# Working through nanobody changes against a SirA family protein

The starting design was a 118-residue nanobody (VHH), modelled against a SirA family protein from Wenzhouxiangella marina. Numbering runs sequentially along each chain, not by an antibody scheme.

Target sequence: MTNAGSLSDSKPVEPTRRLDTSGKLCPVPVVEARSMLAEMRPGEVLDVIATDPLAELDLAVMCERTGHRLLSAVTRDGVVRVRIEVGVDSRAR

Starting nanobody: QVQLVESGGGLVQPGGSLRLSCAASGFTFSGSTMNWYRQVPGQGLEWVTSILISGRTYYADSVKGRFTVSRDNPKSTVSLQMNSLKPEDTGVYYCMALDFSGPIKAHWGQGTQVTVSS

Predicted complex (target, then binder):
């Protein structure tokens, strides 16, 4: 269930990759997200699913330090979905 | 060797105040988000508050307006001022550092007991 449809790249279907960290606690969601983003190309989008209440905060801090861009965070029924765009520069400071 | 040592816990009446402190060593304190968690009897581990590397603060809804987190980077300490305490605030309070200065690592303290007794 990890396949993405690549033939319809003109459609406004957003994430390039998906990472489901449901049931995992801090720091696992942010560690796994950072690792996956490092493998992705600039401009690609990671969709992170988490149930840890700190996930959004940890991901925001990680994005700030790594140069990735936090696009959105939406919480529904205890599940947060965070979308992160891989950044083109690595200004870490 | 990483250490986080909490202090300031104790027994307090409802409506009272306590100030917790967490002394940190062995890691880059200024490159870490500092967090307070609590283990409440009959409930799992609950996030209470965080103070970011930037100094920005966030609070669980259950403690907003009553608790204030602060950090002192030169002294490598984080503090939690707890006011208007309620019996439901009873628990073991843990300091946790999420260290972003290298590979992301979590460092946990041993905890300090807070008891709010009627």
């Amino acid at each position: 269930m990890t396949n993405a449809g690549s033939l319809s790249d003109s459609k406004p279907v957003e994430p390039t990759r998906r990472l489901d960290t449901s049931g995992k606690l801090c720091p696992v969601p942010v560690v796994e997200a950072r690792s996956m983003l490092a493998e992705m190309r600039p401009g690609e989008v990671l969709d992170v699913i988490a149930t840890d209440p700190l996930a959004e905060l940890d991901l925001a801090v990680m994005c700030e330090r790594t140069g990735h861009r936090l696009l959105s965070a939406v919480t529904r029924d205890g599940v947060v979905r965070v979308r992160i765009e891989v950044g083109v520069d690595s200004r870490a400071r | 060797q990483v250490q986080l040592v909490e202090s300031g816990g104790g027994l307090v009446q409802p409506g009272g105040s306590l100030r917790l402190s967490c002394a940190a060593s062995g890691f880059t304190f200024s490159g870490s988000t500092m967090n307070w968690y609590r283990q409440v009897p009959g409930q799992g581990l609950e996030w209470v508050t965080s103070i970011l590397i930037s100094g920005r603060t966030y609070y669980a809804d259950s403690v907003k307006g009553r608790f204030t987190v602060s950090r002192d980077n030169p002294k490598s300490t984080v503090s939690l001022q707890m006011n208007s305490l309620k019996p439901e605030d009873t628990g073991v309070y843990y300091c946790m550092a999420l260290d972003f200065s290298g590979p992301i690592k979590a460092h946990w303290g041993q905890g300090t007991q807070v008891t709010v007794s009627s």

Every structure and binding effect described here was predicted by computation, not measured.

The nanobody's CDR3 lay across the target, with M96, L98 and A106 around target C26 and P27, I104 against target V30, V31 and R34, and F100 against target V61, M62 and R65. The backbone of binder G102 hydrogen-bonded to target R34. From CDR2, Y58, L52 and I53 met target L57, V61 and R65 respectively, while framework Y37 and W47 rested on target L54.

Each mutant was built from and compared with the current lead, initially this design. All changes are in the nanobody.

## S50I, M96Q and L98F

In CDR2, S50 only grazed target L54 and L57. In CDR3, M96 touched target C26, and L98 sat against target C26, P27 and D58. Changing all three was expected to reduce affinity sharply. The mutant could not be placed reliably on the target. Crowding by phenylalanine or the polarity of glutamine may have contributed, but the effects could not be separated.

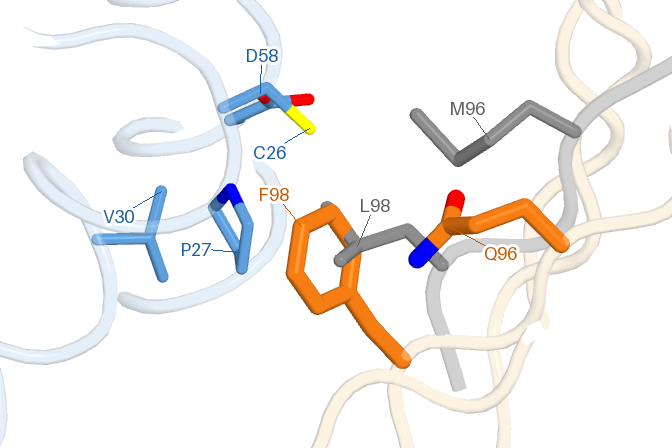
L98F and M96Q near target C26, P27, V30 and D58, with old side chains gray, new ones orange and target residues blue. These views use one predicted model apiece and draw its polar contacts as dashes; the text goes by what most predictions agree on, which may be fewer bonds.

## Y58M

Y58 in CDR2 leaned on target L57. With methionine there, affinity was expected to fall, and the binding arrangement became uncertain. A flexible chain probably covered the leucine less well than a broad, rigid ring.

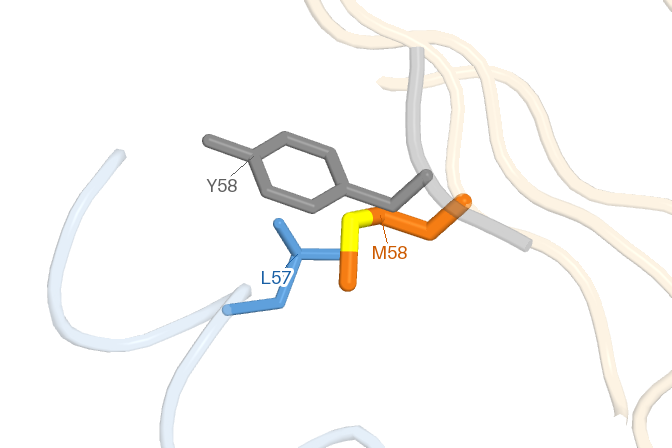
Y58M beside target L57.

## N35Q, I53V and L98M

N35 in CDR1 brushed target L54, I53 touched target R65, and L98 met target C26, P27 and D58. A large reduction in affinity was predicted for this mutant, which had no dependable modelled complex. Each change kept the residue's general chemistry, so shape may have mattered, though at which position was unclear.

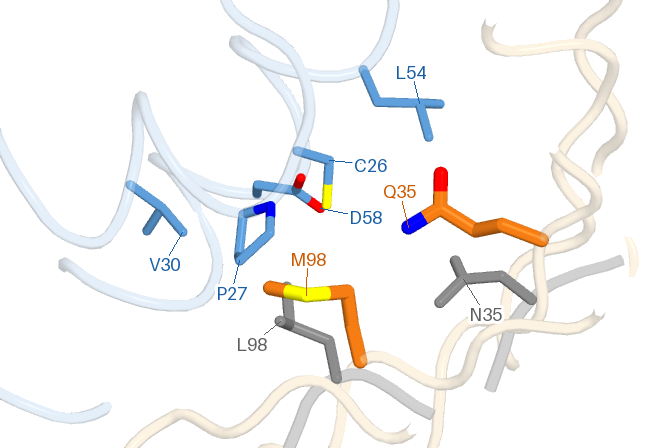
L98M and N35Q with target C26, P27, V30, L54 and D58.

## F100D

The ring of F100 in CDR3 lay against target V61, M62 and R65. Aspartate was expected to reduce affinity greatly, and no trustworthy placement emerged. Although an acid can pair with arginine, this one removed a large nonpolar surface and probably brought a charge against valine and methionine.

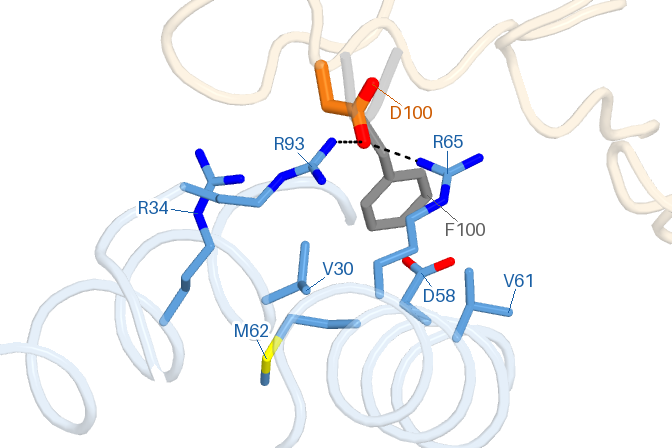
F100D among target V30, R34, D58, V61, M62, R65 and R93.

## L52F, Y58S and L98R

Binder L52 contacted target V61, Y58 covered target L57, and L98 lay by target C26, P27 and D58. Together, the changes were expected to lower affinity substantially, and the fit was unresolved. Arginine might in principle have reached target D58, but it is costly to bury, and the mutant also lacked the ring at binder position 58.

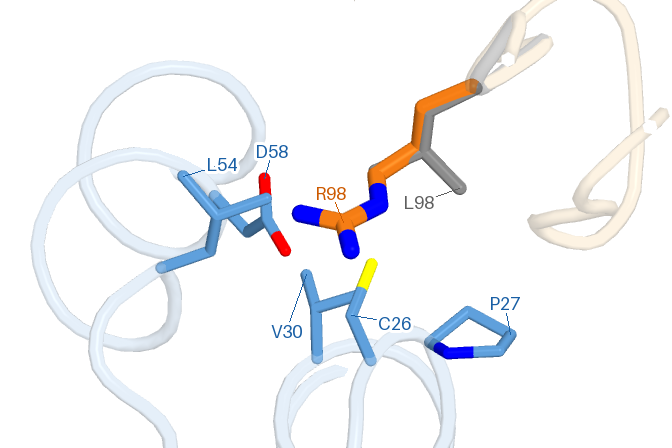
L98R laid onto the earlier design's pose, with target C26, P27, V30, L54 and D58.

## L98D

This mutant changed only L98, the neighbour of target C26, P27 and D58. Predicted affinity dropped steeply, with no reliable docking arrangement. Aspartate likely gave up nonpolar contact with the target loop while putting a negative charge near target D58.

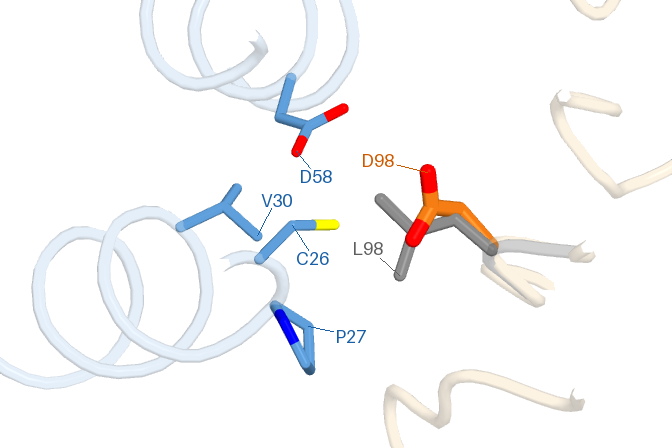
L98D laid onto the earlier design's pose, with target C26, P27, V30 and D58.

## I53S, G102D and A106R

I53 touched target R65, G102 made its backbone hydrogen bond to target R34, and A106 rested on target P27. The combination was expected to reduce affinity markedly, and its position on the target was uncertain. Losing glycine could have strained CDR3, or arginine could have crowded the proline, but neither was tested alone.

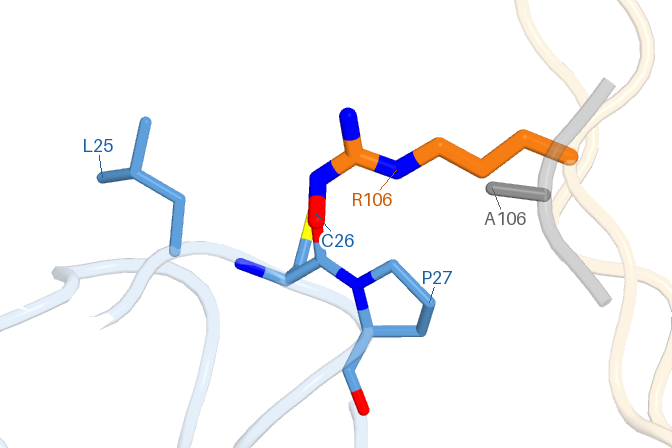
A106R next to target L25, C26 and P27.

## S50F

Binder S50 made only slight contact with target L54 and L57. Phenylalanine in its place was expected to reduce affinity. No dependable complex was obtained, and the ring may have been too large for the space beside those leucines.

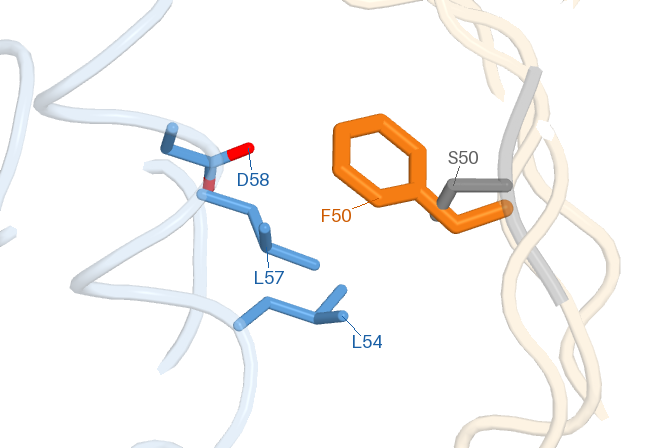
S50F facing target L54, L57 and D58.

## S50V

The same serine, at the fringe of target L54 and L57, became valine. This was expected to enhance affinity greatly, and the mutant became the current lead. V50 nestled against target L54, and binder T33 in CDR1 gained contact with target V61. A compact nonpolar group apparently filled space that serine left open, without the bulk of phenylalanine.

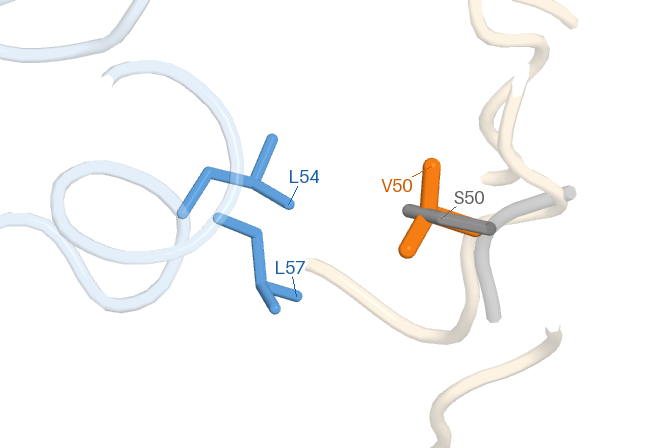
S50V beside target L54 and L57.

## S101Y

S101 in CDR3 just reached target R65. For tyrosine, the prediction was reduced affinity, so S50V stayed the current lead. Y101 did form a hydrogen bond to target R65, and the contacts did not explain the loss. One possibility is that an exposed hydrogen bond gained little over bonds to water.

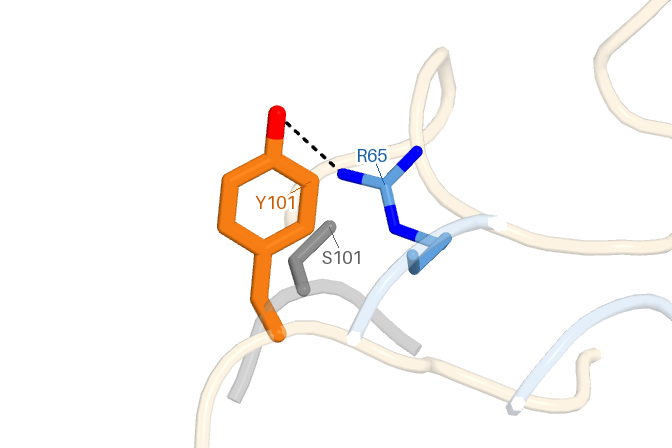
S101Y near target R65.

## L52Q

L52 in CDR2 sat against target V61. Glutamine was expected to enhance affinity, and it joined V50 in the current lead. Q52 kept the contact with target V61, while binder W47 gained one with target L57. Glutamine's methylene groups may have preserved the packing while its amide suited a partly exposed position.

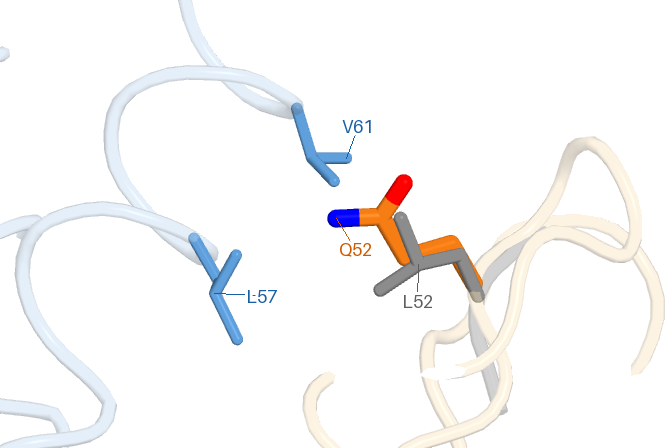
L52Q with target L57 and V61.

## A106W

The methyl group of A106 in CDR3 touched target P27. Reduced affinity was expected with tryptophan, and the change was dropped. W106 reached both P27 and V31 on the target, but binder W47 lost contact with target L57. The large ring may have shifted the nanobody, trading a local gain for a poorer fit elsewhere.

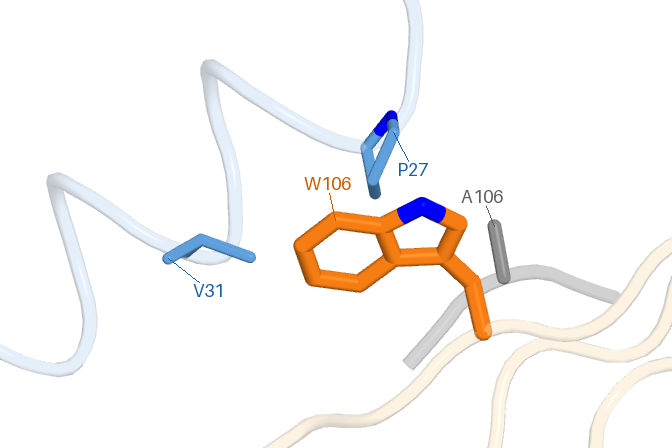
A106W beside target P27 and V31.

## T33Q, V50I and I53M

In the current lead, T33 touched target V61, V50 met target L54, and I53 met target R65. This set was expected to reduce affinity severely.

Q33 hydrogen-bonded to target D58, I50 stayed on target L54, M53 contacted target V61, and the F100 backbone gained a hydrogen bond to target R65. However, binder W47 came away from target L57, Q52 from target V61, and F100 from target D58, which it had reached in the current lead. The new hydrogen bonds apparently did not make up for the disturbed packing, though no single change could be blamed.

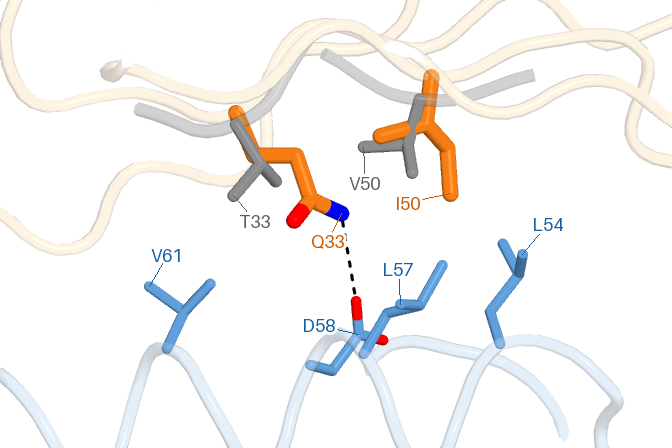
T33Q and V50I with target L54, L57, D58 and V61.

## T33G, I53T and I104L

T33 lay against target V61, I53 against target R65, and I104 in CDR3 against target V30, V31 and R34. Affinity was expected to fall a long way, and the mutant could not be positioned with confidence. Smaller residues at 33 and 53 may have left gaps, or leucine's different branching may have fitted the target helix poorly.

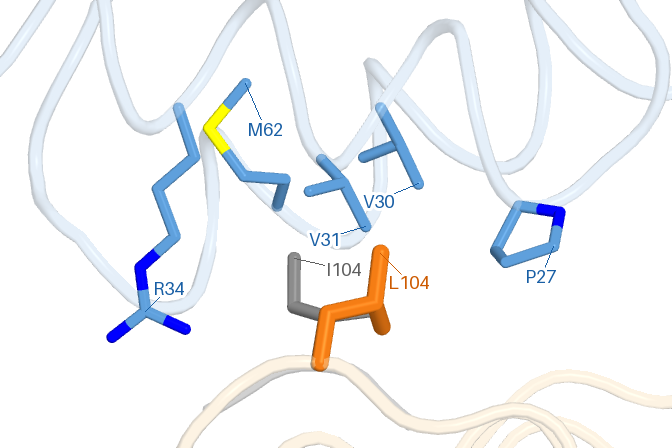
I104L laid onto the earlier design's pose, with target P27, V30, V31, R34 and M62.

## N35S

N35 in CDR1 had only glancing contact with target L54. Shortening it to serine was expected to reduce affinity. S35 still only skimmed that leucine. Elsewhere, binder Y37 hydrogen-bonded to target D52, binder L45 met target L25, and L98 regained a lapsed contact with target C26. These gains did not account for the outcome, though the smaller residue may have left a gap.

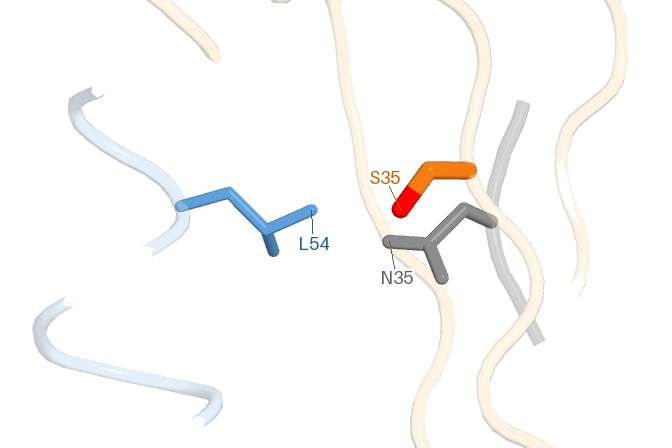
N35S near target L54.

## F100L

F100 in the current lead contacted target D58, V61, M62 and R65. The expected effect of leucine was a large reduction in affinity, and no reliable complex was found. Since both leucine and aspartate fared badly, the site probably needed the ring's size and flat shape as well as nonpolar character.

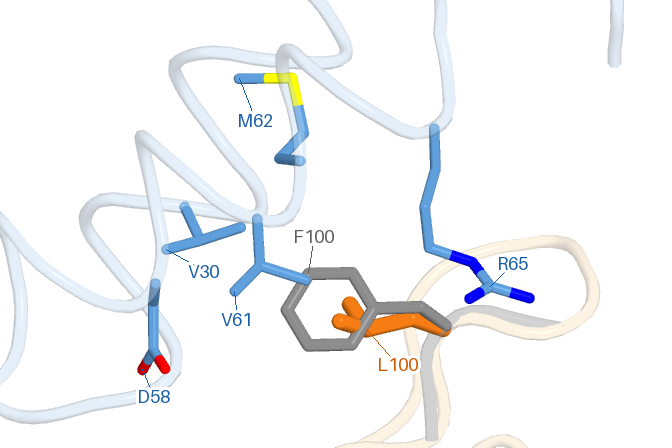
F100L among target V30, D58, V61, M62 and R65.

## N35K, I53P and K105E

N35 grazed target L54, I53 touched target R65, and K105 in CDR3 had no persistent target contact. Together, these changes were expected to enhance affinity, and all were carried into the current lead.

K35 lay along target L54 and formed a salt bridge with target D58. Binder P53 met target V61, while E105 made no steady contact. Binder V50 also reached target L57, Q52 hydrogen-bonded to the backbone of that leucine, and L98 regained target C26. The contacts of T33 with target V61 and W47 with target L57 were lost.

Lysine plausibly suited the site because its long chain could cover a leucine while its charge reached an aspartate. Proline may also have steadied CDR2, but no mutant isolated either effect.

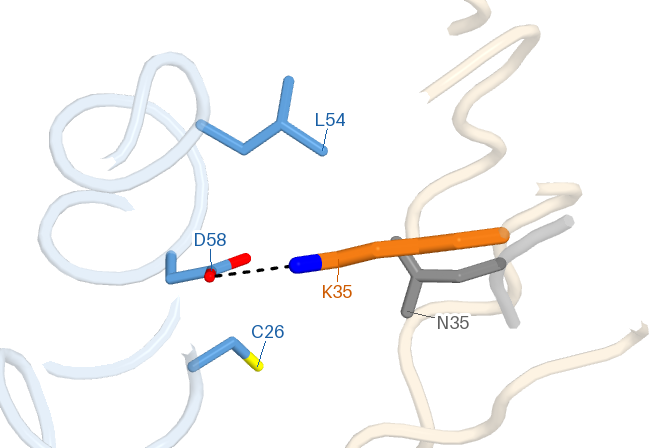
N35K with target C26, L54 and D58.

## The resulting design and what the target favors

The best design overall carried N35K, S50V, L52Q, I53P and K105E. It was expected to have much higher affinity than the start, and its interface was modelled with confidence.

Final nanobody: QVQLVESGGGLVQPGGSLRLSCAASGFTFSGSTMKWYRQVPGQGLEWVTVIQPSGRTYYADSVKGRFTVSRDNPKSTVSLQMNSLKPEDTGVYYCMALDFSGPIEAHWGQGTQVTVSS

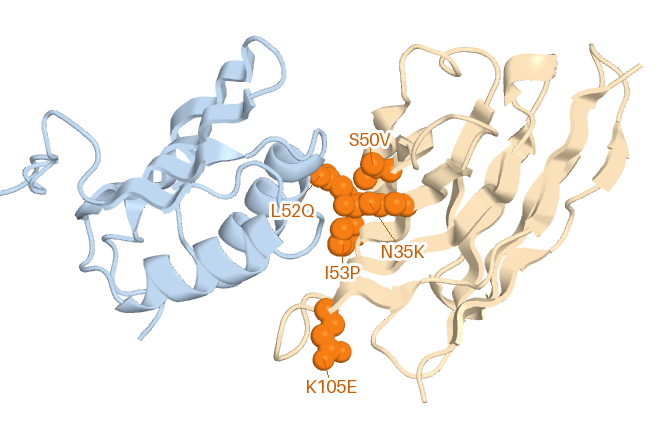
The whole final complex, with the target pale blue, the binder pale orange and side chains that differ from the start as orange spheres.

The predictions favored close nonpolar packing along the target helix bearing L54, L57, V61 and M62. The best-supported choices were a compact valine at binder position 50, tyrosine at 58 over target L57, and phenylalanine at 100 against target V61, M62 and R65. Framework W47 added cover over target P53 and L54.

Around target C26, P27, V30, V31 and R34, the favored design kept binder M96, L98, I104 and a small A106, along with the backbone hydrogen bond from G102. The evidence for M96, G102 and I104 was weaker, because they were changed only in combinations.

Polar groups appeared to fit best where their side chains also packed, as with binder Q52 on target V61 and K35 between target L54 and D58. K35, binder P53 and E105 were supported only as a set.

The predictions argued against aspartate at binder positions 98 and 100, losing the ring at 58 or 100, shrinking 35 to serine, and large aromatics at 50, 101 or 106. Extra contacts and hydrogen bonds did not by themselves improve predicted affinity, especially where existing packing was lost.